The target is the EH domain of Increased rDNA silencing protein 4 from Pyricularia oryzae.

Target sequence: ERRRYEALWASNRGLLLPPKDGGVGQQHQQQQPEDLVANVVVRDLWSRSRLPHDELAEVWDLVDLGRRGSLSKEEFVVGMWLIDMRLRGRKIPPRVSQSVWDSVKGL

Starting minibinder sequence: SRRRRIRLRWLRLELQHIQTMLSVLRRQLANPARYSRRERREIRALIAELERWRREARRAMAEVAAEN

All structures and binding outcomes here were predicted computationally, and none was measured.

## Round 1: R7->H/A60->E

R7->H/A60->E was worth a look, because it improved predicted binding. On binder helix 1, R7 had hydrogen bonded to target H53 and rested against H53 and D54. Histidine lost the hydrogen bond, kept both neighbours and added target A57. On helix 2, A60 had had no lasting partner, whereas glutamate formed a salt bridge with target R43 and hydrogen bonded to target H53. Either substitution could have driven the gain, and both went into the new parent.

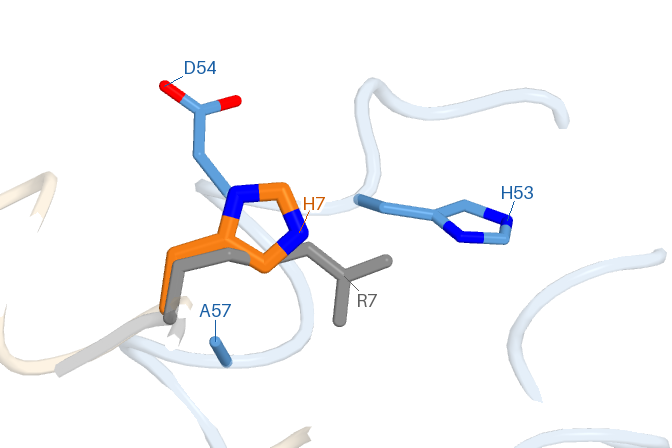
Binder R7->H beside target H53, D54 and A57, with the old side chain gray, the new one orange and target residues blue. Throughout, dashed lines are the polar contacts of just the one model drawn; the text follows the consensus of the predictions, so the two can differ.

## Round 2: M21->Y

The model suggested that M21->Y left affinity far lower than before. Tyrosine lay against the same target loop residues as methionine: L16, L17 and P18. Binder R2 and R3 even gained salt bridges, so the contacts did not explain the drop. Perhaps a rigid ring fitted this nonpolar patch less well than a flexible chain.

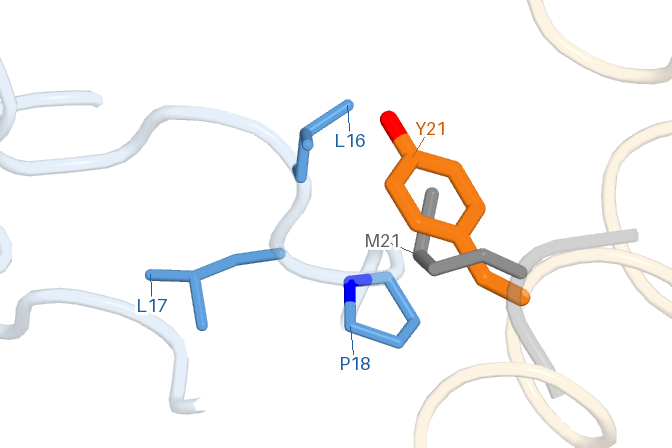
Binder M21->Y with target L16, L17 and P18.

## Round 3: R9->Q

The R9->Q variant's computed affinity seemed about the same as the parent's. Binder R9 had sat near another positive charge, target R67. Glutamine removed that pairing but found no consistent partner. The possible repulsion apparently cost little, and R9 stayed.

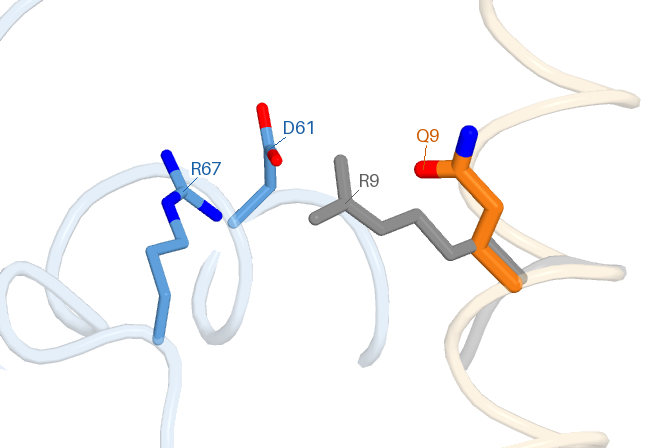
Binder R9->Q with target D61 and R67.

## Round 4: E14->K

The E14->K variant was predicted to bind far less tightly than the parent. Binder E14 had leaned on target R43 and formed a salt bridge with it. With lysine, the binder could not be placed reliably. Putting a positive charge beside that arginine was a plausible cause.

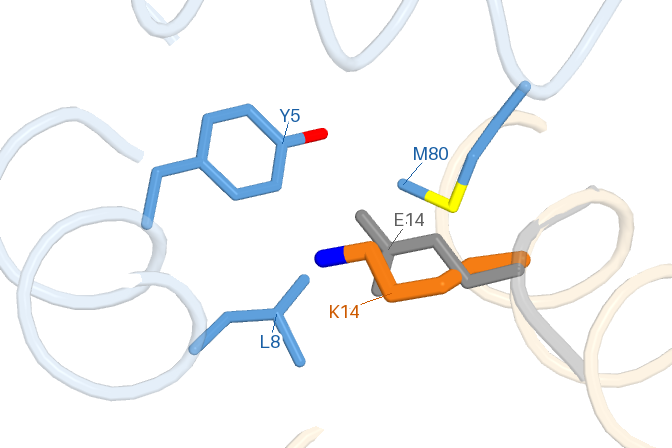
Binder E14->K, with the old binder overlaid on the new pose and target Y5, L8 and M80 drawn.

## Round 5: E14->G

The prediction placed E14->G below the parent. Glycine made a backbone hydrogen bond to target N39 but gave up the salt bridge and packing with target R43, while binder L13 and H17 lost contacts with N39. This suggested that position 14 benefited from a side chain able to reach the target.

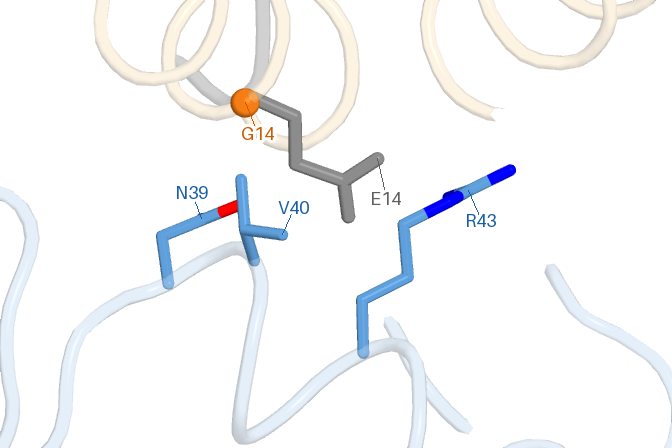
Binder E14->G with target N39, V40 and R43.

## Round 6: W10->I

W10->I deserved attention, because it severely impaired modelled binding. The tryptophan had spanned target R43, H53, L56, A57 and W60. Isoleucine reached only the last two, and binder I6 also lost touch with target A57. Being hydrophobic was probably not enough without the broad indole ring to cover this helical surface.

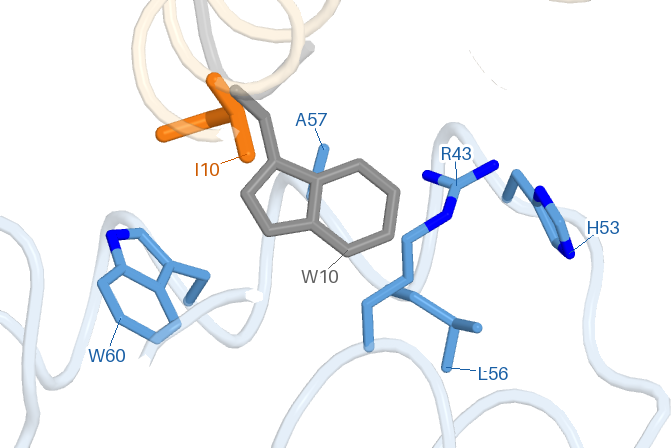
Binder W10->I with target R43, H53, L56, A57 and W60.

## Round 7: H7->R/H17->Q

According to the model, H7->R/H17->Q left affinity far lower than before. In the parent, H7 had touched target H53, D54 and A57. Binder H17 had hydrogen bonded to the backbone of target L16 while nestling among L17, A38, N39 and V40. The variant gave no trustworthy arrangement to compare. Losing the ring at position 17 may have mattered, but its effect could not be separated from the reversion at position 7.

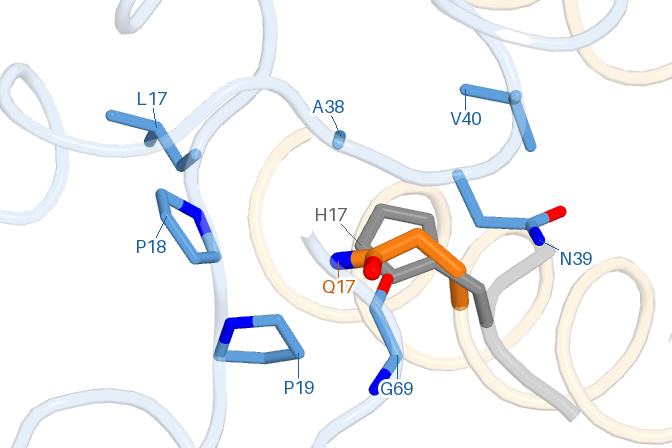
Binder H17->Q with target residues including L17, A38, N39 and V40.

## Round 8: L46->Q

The L46->Q variant's predicted affinity came out higher than the parent's. Leucine, on binder helix 2, had only grazed target L16, whereas glutamine settled against it. Glutamine is polar at its tip but has a longer reach and methylene groups that can pack, which may have suited this loop. The variant became the parent.

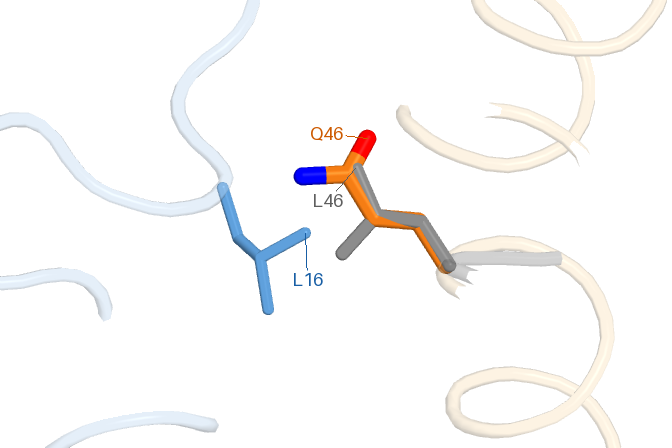
Binder L46->Q with target L16.

## Round 9: H7->L

The H7->L variant was expected to bind about as tightly as the parent. Leucine covered target H53, D54 and A57 just as histidine had, suggesting that packing mattered more here than imidazole chemistry. Elsewhere, binder E49 came near the similarly charged target D44. H7 was retained.

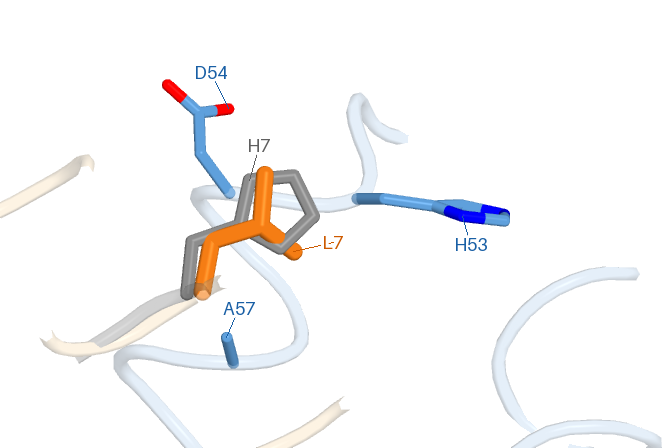
Binder H7->L with target H53, D54 and A57.

## Round 10: M21->H/E60->K

Modelling put M21->H/E60->K far below the parent. Binder M21 had covered target L16, L17 and P18, and binder E60 had engaged target R43 and H53. The variant's placement was too uncertain to read new contacts from. A polar ring on the nonpolar loop and a positive charge near R43 were both plausible liabilities, but neither was tested alone.

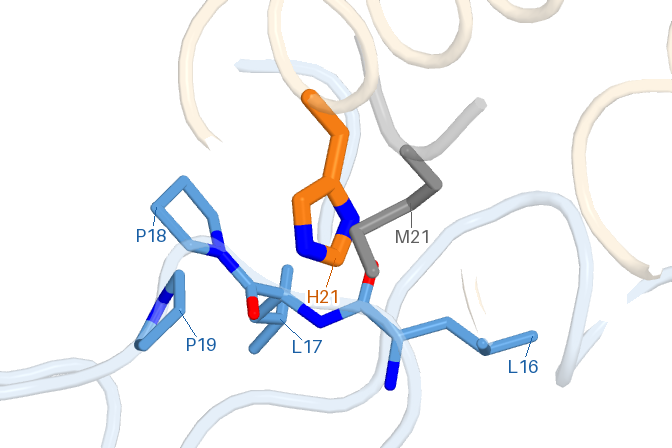
Binder M21->H with target L16, L17, P18 and P19.

## Round 11: A57->V

A57->V was of interest because it hardly moved predicted binding. On binder helix 2, valine only brushed target R43, as alanine had. Binder I6 and L13 picked up contacts with target E58 and W60, respectively, while binder Q46 slipped off target L16. The extra bulk seemed to offer no net benefit, and the parent was unchanged.

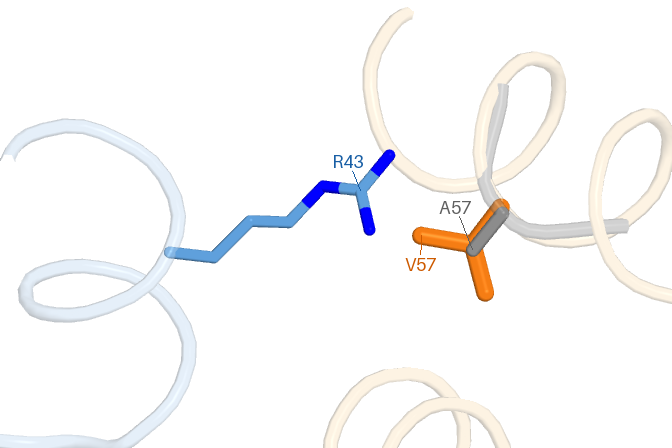
Binder A57->V with target R43.

## Round 12: E14->L

The model suggested that E14->L left affinity slightly higher than before. Leucine gave up the salt bridge but still lay against target N39 and R43, and it added target V40. Binder W10 lost its contact with target H53. Nonpolar packing apparently made up for the charge pair, so position 14 did not have to be acidic. L14 was carried forward.

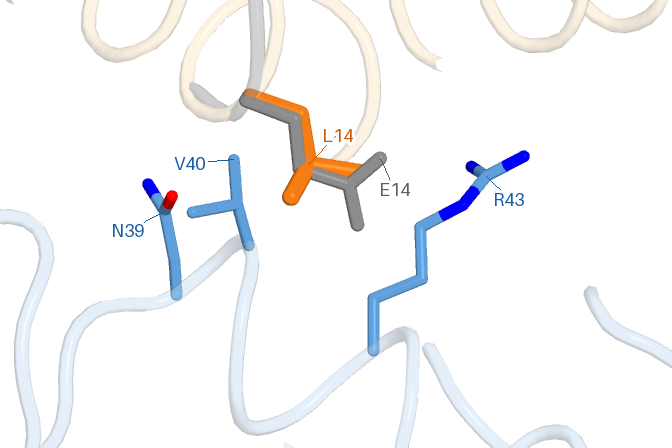
Binder E14->L with target N39, V40 and R43.

## Round 13: M21->I

The M21->I variant's computed affinity appeared lower than the parent's. Isoleucine still met target L16, L17 and P18, and binder H17 gained contacts on that loop, but binder Q46 and W53 both came away from L16. Branching near the backbone may have changed how the loop sat against the two helices. As with tyrosine, reaching the same residues did not make it a substitute for methionine.

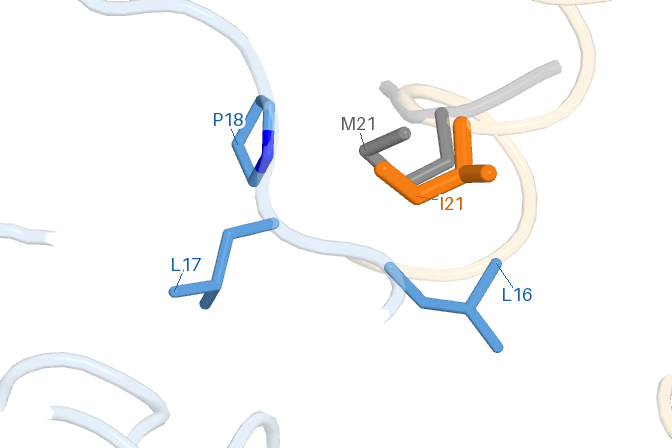
Binder M21->I with target L16, L17 and P18.

## Round 14: L14->Y/L50->M

The L14->Y/L50->M variant was predicted to bind slightly less tightly than the parent. Tyrosine kept target V40 and R43 but lost N39. Methionine at binder position 50 skimmed target L16 much as leucine had, while binder Q46 lost its contact there. The small decline could not be assigned to either substitution, and neither was kept.

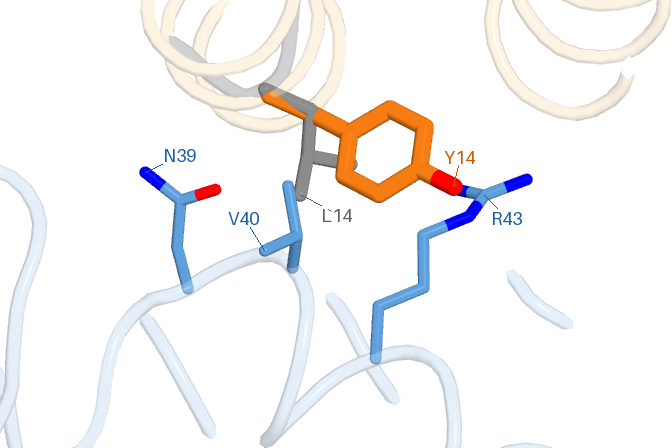
Binder L14->Y with target N39, V40 and R43.

## Round 15: L14->N/E49->L/A57->V

The prediction placed L14->N/E49->L/A57->V above the parent. Asparagine traded leucine's packing for hydrogen bonds to target N39 and R43, a role that suits a short amide. Binder V57 now rested against R43, while position 49 had no persistent contact before or after. Binder L13 lost its backbone hydrogen bond to target N39 but gained packing against target N39, W60 and G69.

A57->V alone had been neutral in an earlier parent, which made the new hydrogen bonds a tempting explanation, but no variant isolated them. All three substitutions were kept.

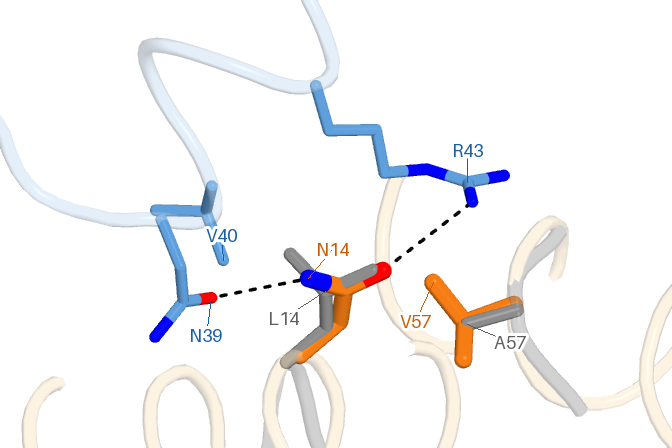
Binder L14->N/A57->V with target N39, V40 and R43.

## The resulting design

The round 15 variant was the best overall, with a confidently modelled interface and far better predicted binding than the starting design. Relative to that start, it carried R7->H/E14->N/L46->Q/E49->L/A57->V/A60->E.

Final sequence: SRRRRIHLRWLRLNLQHIQTMLSVLRRQLANPARYSRRERREIRAQIALLERWRREVRREMAEVAAEN

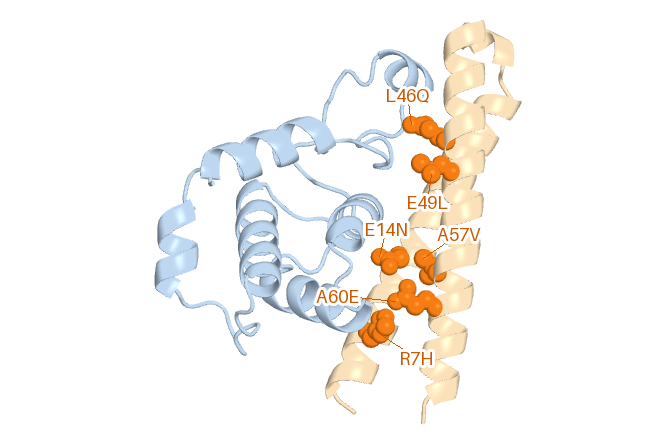
The whole final complex, with the target pale blue, the binder pale orange and side chains that differ from the start as orange spheres.

## What the predictions favored

Binder helix 1 carried most of the interface. The predictions favored a broad tryptophan at position 10 over target R43, L56, A57 and W60, and a flexible methionine at position 21 against the target's L16 to P18 loop. Histidine or leucine served equally at position 7. Binder H17 linked that loop to the surface around target N39, although it was never varied alone. Position 14 did best with a side chain engaging target N39 and R43, through leucine's packing or, in the best combination, asparagine's hydrogen bonds.

On binder helix 2, the predictions favored glutamine at position 46, joining W53 against target L16. The best design also placed a glutamate at position 60 facing target R43 and H53, though its separate contribution remained untested.

The predictions argued against shrinking binder W10 to isoleucine, replacing M21 with a ring or a beta-branched residue, and leaving position 14 without a side chain. They also disfavored lysine near target R43, most clearly at binder position 14.